# A minibinder on a phage tail fiber assembly protein

The surface covered by this binder, on a Phapecoctavirus tail fiber assembly protein, consisted of short helical stretches and glycine-containing loops. Aliphatic and aromatic side chains lay beside exposed backbone, with a few charged groups nearby.

Target sequence: MNIVYDGFELYTPEPNEDTLFLIGLGVGFLRDSSGRDWYDLSKELDAKYPDAYFVSLNTDNLVLGVGEDAVGLFPHNMRVVVTDSVPKGMTEYPRQWRYNGTTFEKHNTWTQEDVDTTLETELTWAGNQIGALTDLQELQGLSEEQEKWLKAVKLYRASLVLLDLKDLNNIQWPDRPTQ

The starting minibinder, 69 residues long: GERISVRIFKRGRWFWANVPLSEFPEMADKLSLEHLEALRDDILENPTPQQLRNRDELLDAIERAIASR

The predicted pose of the binder on its target:
């Protein structure tokens, strides 16, 4: 069963010592269409649904992200779906998915922003893996398993660099290596 | 200027703050040691792409604020 929260907008909470401090730090406050504060609602949702997924959607129901804790979201101009399960791959590549009102469907329409975001994420992940292992290799050497992993991640990064991006809906995305 | 979003842990809750990047050191100076340590750990463990691009600047400001406590 899916529960949908919608209509989150910025608001100014009742001023008191705590809210004035938080506002001064640059904290934004959201309330939903029923007037419920997001920080209160998210705490209640995490307590009530400790095993649920919290899916953020834009106003066109494109999936923007999947979290296991509601408190990690800031759903300004978004919908939030509370659900028991998510399709395989949606957490890793949320913008490949759209909510149809009942379930999540994979879509194959990619914008340039989707492509840029995906590439940035994957190149950063690969670079961090390679950088850490390269430093360890230089300082103390790697195990055989670590050497295989380093090579696999380097090959993955090279495959990302070599992607043909001319047709945004026909990009052959490689999978991250597994260990 | 560029803005940055970070999470602030206070009284058992995470709050999202958004400030101009140039003002981040001033925001960090308002936080207690406990809150600065939580902010640093959150950036190290759960960085956003924007936090990754500005990681050194953010961590330098946090460590200076910690040192002044």
């Amino acid at each position: 069963m899916n529960i949908v929260y919608d209509g989150f907008e910025l608001y100014t909470p009742e001023p008191n010592e705590d809210t004035l401090f938080l506002i001064g730090l640059g904290v934004g406050f959201l309330r939903d269409s029923s007037g419920r504060d997001w920080y209160d609602l998210s705490k209640e949702l995490d307590a009530k649904y400790p095993d649920a997924y919290f899916v953020s959607l834009n106003t066109d129901n494109l999936v923007l992200g999947v979290g296991e804790d509601a408190v990690g979201l800031f759903p300004h101009n978004m919908r939030v779906v509370v659900t028991d399960s998510v399709p395989k791959g949606m957490t890793e590549y949320p913008r490949q998915w759209r909510y149809n009102g009942t379930t999540f469907e994979k879509h194959n329409t990619w914008t340039q922003e989707d492509v840029d975001t995906t590439l940035e994420t994957e190149l950063t992940w690969a670079g961090n893996q390679i950088g850490a292992l390269t430093d360890l290799q230089e300082l103390q050497g790697l195990s055989e398993e670590q050497e295989k992993w380093l090579k696999a991640v380097k090959l993955y990064r090279a495959s990302l660099v070599l992607l043909d991006l001319k047709d945004l809906n026909n990009i052959q995305w490689p999978d991250r290596p597994t260990q | 200027g560029e803005r940055i979003s970070v999470r602030i842990f206070k009284r058992g809750r995470w709050f999202w703050a958004n400030v101009p990047l140039s003002e981040f050191p001033e925001m960090a100076d308002k936080l207690s040691l406990e809150h600065l340590e939580a902010l640093r750990d959150d950036i190290l463990e759960n960085p956003t792409p924007q936090q990754l691009r500005n990681r050194d600047e953010l961590l330098d400001a946090i460590e200076r604020a910690i040192a002044s406590r």

All structures and outcomes here were computed, and none was checked by experiment. Each round introduced one or two mutations into the baseline, the best design up to that point.

## The binder's helices

Round 1 made R53->Y in the binder's third helix, where the arginine formed a salt bridge with target E120. After the mutation, the predicted affinity was about the same, and the baseline was kept. The tyrosine found no lasting partner on the target, which suggested that the bridge had contributed little.

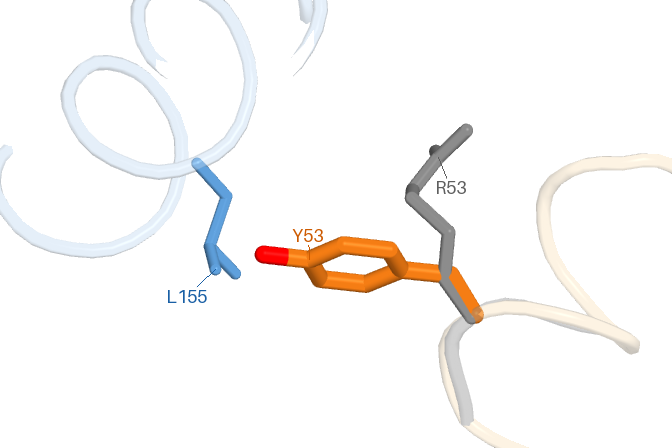
R53->Y near target L155, with the old binder overlaid on the new pose, the old side chain in gray, the new one in orange and the target residue in blue. The close-ups each come from a single predicted structure, whose polar contacts are dashed; only those that persist from model to model count as bonds in the text.

Round 2 tried K30->L in the first helix. The lysine lay against target L25 and donated a hydrogen bond to the backbone of target G24. This variant was predicted to bind more loosely and was set aside. Leucine still touched L25 but had no side-chain donor, so the missing hydrogen bond was the likely cost.

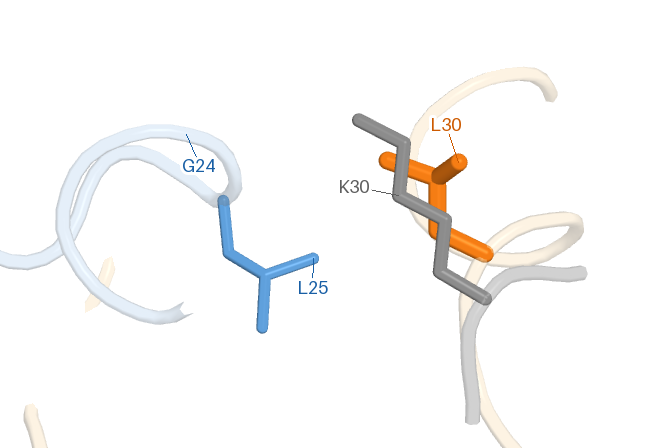
K30->L beside target G24 and L25.

## The hairpin and its flanks

Round 3 made R11->K in the loop joining the binder's two strands, where the arginine paired with target D18. The modelled consequence was improved binding, and K11 entered the baseline. Lysine kept the salt bridge and also rested against D18. Its shorter side chain may have suited the distance to the carboxylate better.

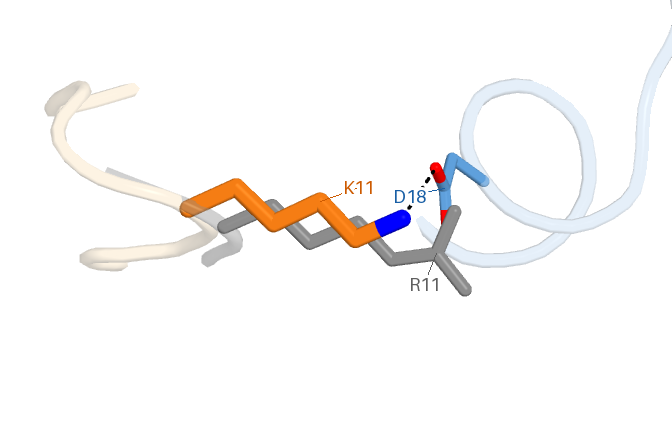
R11->K beside target D18, with the old binder overlaid on the new pose.

Round 4 combined R13->Y and W16->Y in the second strand. R13 formed a salt bridge with target D40, close to the like charge of target K43. W16 lay against target G72 and F74, while its backbone hydrogen-bonded to target G28 and Y39. Adding both mutations was expected to make binding far weaker, and neither was kept. The variant could not be placed reliably on the target. Loss of the charge pair, of the broad indole ring, or of both could have been responsible.

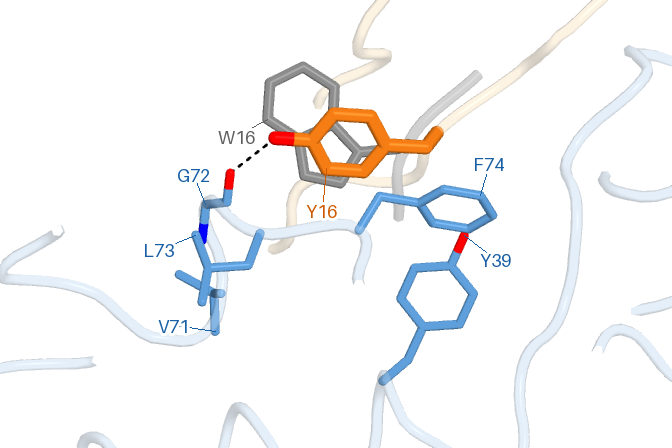
W16->Y among target Y39, V71, G72, L73 and F74.

Round 5 paired W16->T, at the same tryptophan, with N18->S, whose main chain bonded to that of target G26. Applied together, they yielded a looser predicted binder, and the baseline stood. The backbone hydrogen bonds survived at both positions, and T16 still reached F74, but the contact with G72 was gone. Reduced packing was a plausible cause, although an effect of the serine could not be excluded.

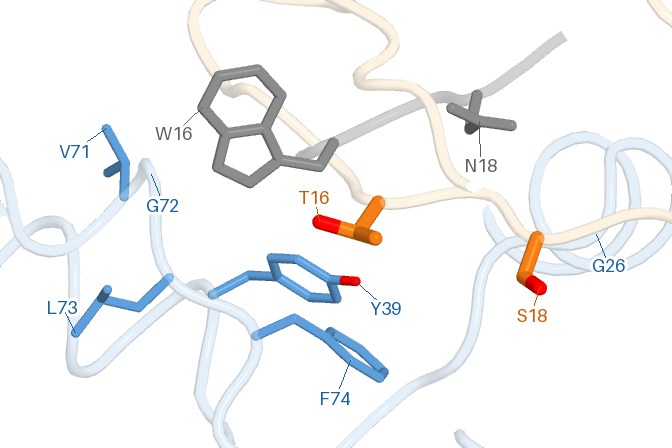
W16->T and N18->S with target G26, Y39, V71, G72, L73 and F74.

Round 6 returned to the lysine that met target G24 and L25, this time with K30->R. Afterwards the computed affinity was essentially unchanged, so K30 stayed. Arginine reproduced both the hydrogen bond and the packing. Taken with the leucine variant, this suggested that the position needed a long side chain ending in a donor.

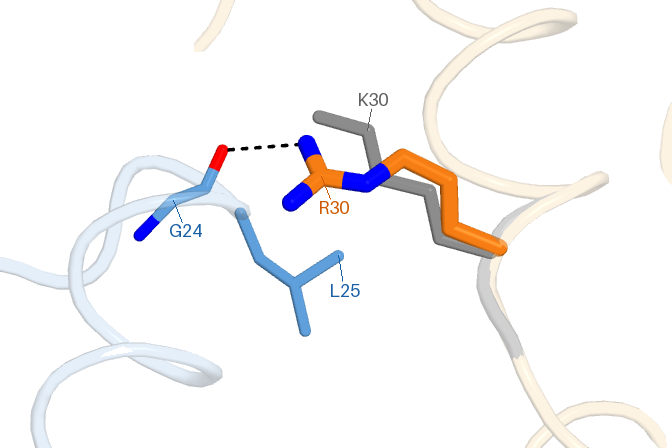
K30->R beside target G24 and L25, with the old binder overlaid on the new pose.

Round 7 brought A17->L together with R53->E. A17, in the second strand, sat against target V27, whereas R53 had no persistent target contact in the current baseline. The double mutant was predicted to bind far more loosely and was dropped. No dependable bound arrangement emerged. Crowding by leucine where the two backbones met seemed the likelier explanation, but the charge reversal was not tested separately.

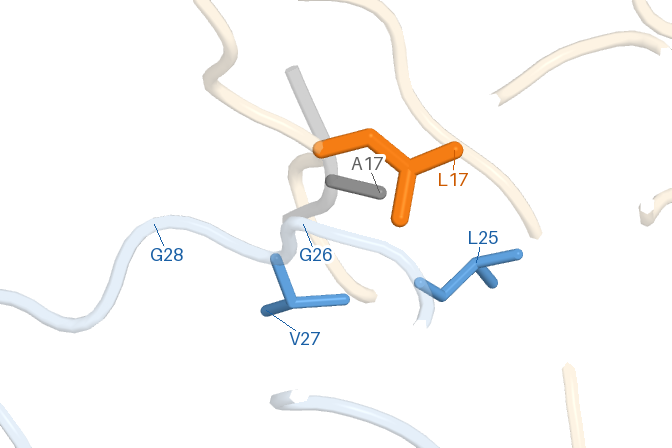
A17->L alongside target L25, G26, V27 and G28.

## The strands and their turn

Round 8 made F15->V in the second strand, where the ring nestled among target L22, V27, F29 and Y39. As a result, predicted binding worsened greatly, and F15 was retained. The model could no longer settle the binder on its target. Valine generally suits a strand, but it was probably too small to fill this hydrophobic hollow.

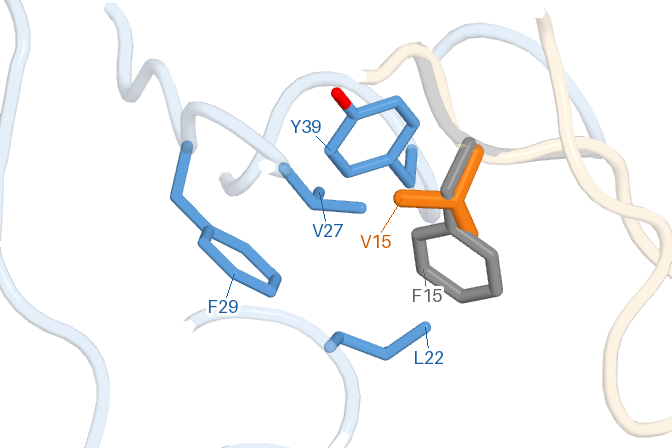
F15->V, overlaid on the earlier pose, among target L22, V27, F29 and Y39.

Round 9 tried G12->L in the turn, where the glycine only grazed target K43. Adding the leucine was expected to make binding much weaker, and the baseline was unchanged. The variant had no trustworthy placement, and so slight an original contact did not explain the loss. Glycine can adopt backbone angles that strain other residues, so leucine may have distorted the turn or simply lacked room.

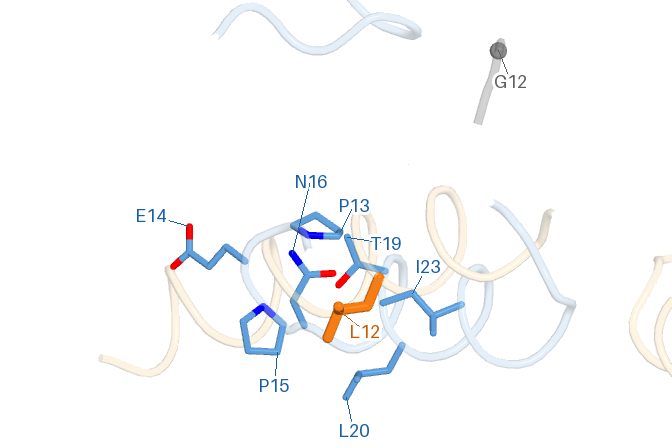
G12->L, overlaid on the earlier pose, with target P13, E14, P15, N16, T19, L20 and I23.

Round 10 combined K10->M and A17->M. K10, in the first strand, formed a salt bridge with target D18 and lay along D18, F21 and L22, while A17 touched target V27. The pair yielded a looser binder in the prediction and was not carried forward. M10 retained only F21, and M17 met target L25 and G26 in place of V27. Binder I8 also lost its contact with L25, and binder K30 its hydrogen bond to target G24. The lost charge pair and the added bulk at position 17 may each have helped unseat the binder.

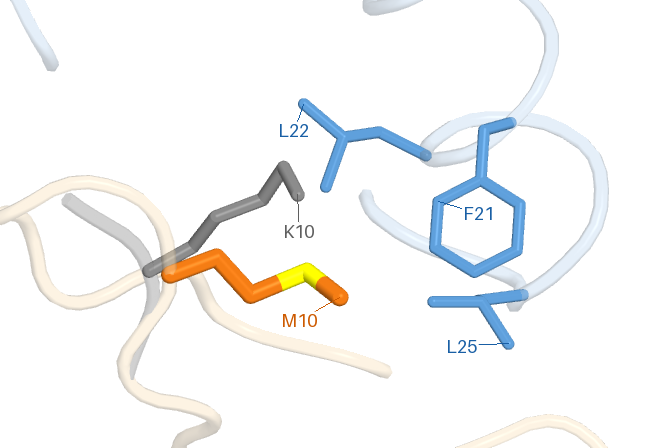
K10->M near target F21, L22 and L25, with the old binder overlaid on the new pose.

Round 11 made F15->I, again replacing the ring held by target L22, V27, F29 and Y39. After this mutation the predicted affinity was far lower, and phenylalanine remained. As with valine, no reliable complex was obtained. Hydrophobicity alone appeared insufficient, since neither branched side chain offered the reach or flat face of the ring.

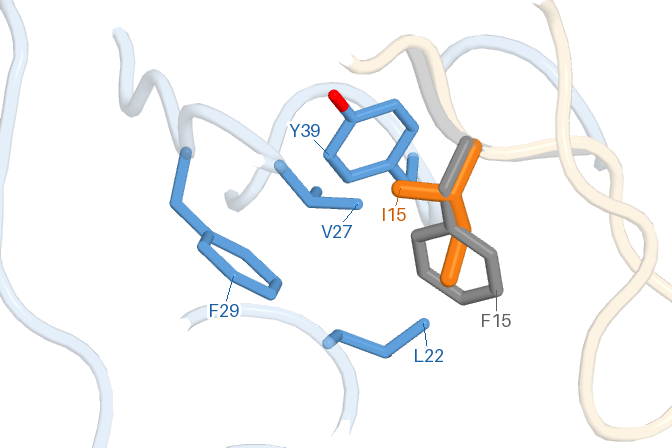
F15->I, overlaid on the earlier pose, among target L22, V27, F29 and Y39.

Round 12 made R7->V in the first strand, where the arginine brushed target V71 and G72. The variant was predicted to bind much more loosely and was discarded. Its position on the target was left uncertain, a result that the arginine's faint contacts did not account for. R7 may have supported the hairpin itself or contributed through its charge.

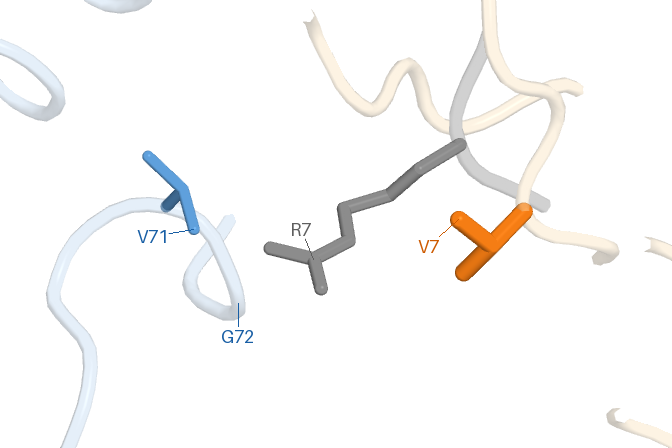
R7->V near target V71 and G72.

## Along the target's helices

Round 13 made R13->K, at the arginine that paired with target D40 near target K43. The computed consequence was better binding, and K13 joined the baseline. The salt bridge persisted without the close approach of like charges. In addition, binder G12 gained a backbone hydrogen bond to K43, and binder W16 a hydrogen bond to the backbone of target V71. The smaller charged group probably eased repulsion and let neighbouring residues settle.

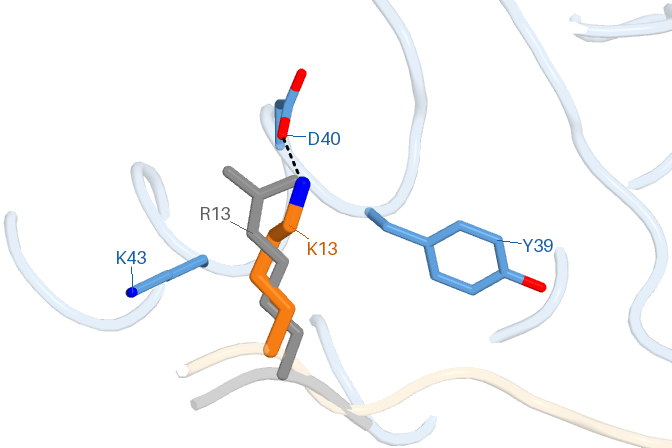
R13->K with target Y39, D40 and K43.

Round 14 combined K10->H with H35->V. K10 paired with target D18 and touched target F21 and L22, while H35, in the second helix, also touched F21. Together the mutations yielded a tighter predicted binder, which became the baseline. H10 hydrogen-bonded to D18 and still lay against F21 and L22. V35 made no lasting target contact, and binder I8 again left target L25. Histidine may have suited this mixed surface by offering both a ring and a polar group, but the gain could not be assigned to either mutation alone.

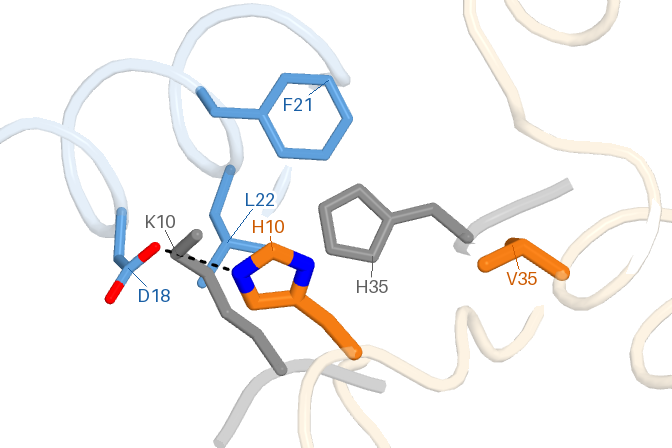
K10->H and H35->V with target D18, F21 and L22.

Round 15 made L31->D in the loop after the first helix, where the leucine rested on target L25. Introducing aspartate was expected to make binding far weaker, and L31 was kept. D31 still touched L25, and binder A17 gained contact with target G26, but binder K30 came away from L25 and W16 lost its hydrogen bond to target V71. A carboxylate against a hydrophobic side chain probably gave up water without compensation, disturbing the wider interface.

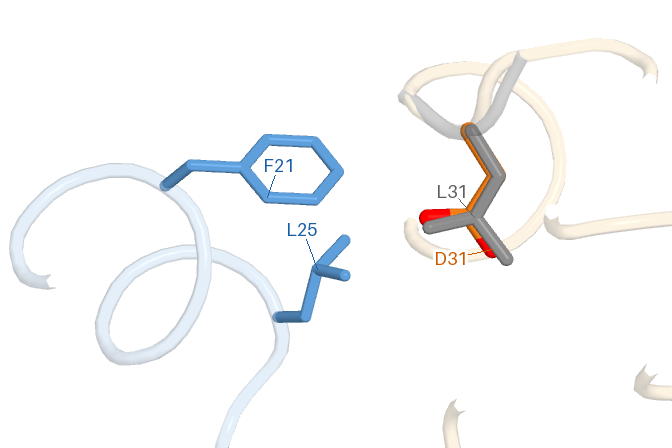
L31->D near target F21 and L25, with the old binder overlaid on the new pose.

## The interface as a whole

The best design was that of round 14, which carried K10->H, R11->K, R13->K and H35->V. Its interface was modelled with confidence, and its predicted binding was far better than that of the start.

Final sequence: GERISVRIFHKGKWFWANVPLSEFPEMADKLSLEVLEALRDDILENPTPQQLRNRDELLDAIERAIASR

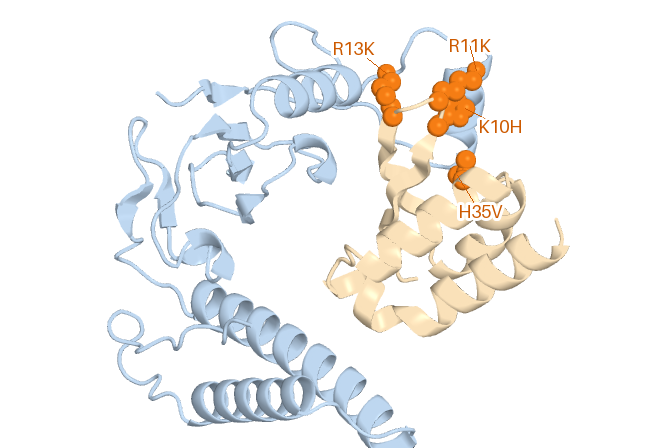
The final complex, with the target in pale blue, the binder in pale orange and the side chains that differ from the start as orange spheres.

The predictions favored a binder whose second strand carried the interface, pairing its backbone at positions 16 and 18 with target G28 and G26. Along that strand they favored phenylalanine at 15, in the hollow formed by target L22, V27, F29 and Y39. Tryptophan at 16 and a small residue at 17 also appeared preferable, although both were changed only in double mutants.

Around this core, they favored lysine over arginine at binder positions 11 and 13, facing target D18 and D40. Position 10 seemed best served by a side chain able both to bond with D18 and to cover target F21 and L22. Beside target G24 and L25, the preference was for a long hydrogen-bond donor at 30 and a hydrophobic residue at 31. The changes to avoid, by the same predictions, were smaller branched residues in place of F15, a negative charge at 31, loss of the donor at 30, and hydrophobic replacements for G12 or R7, however lightly those two touched the target.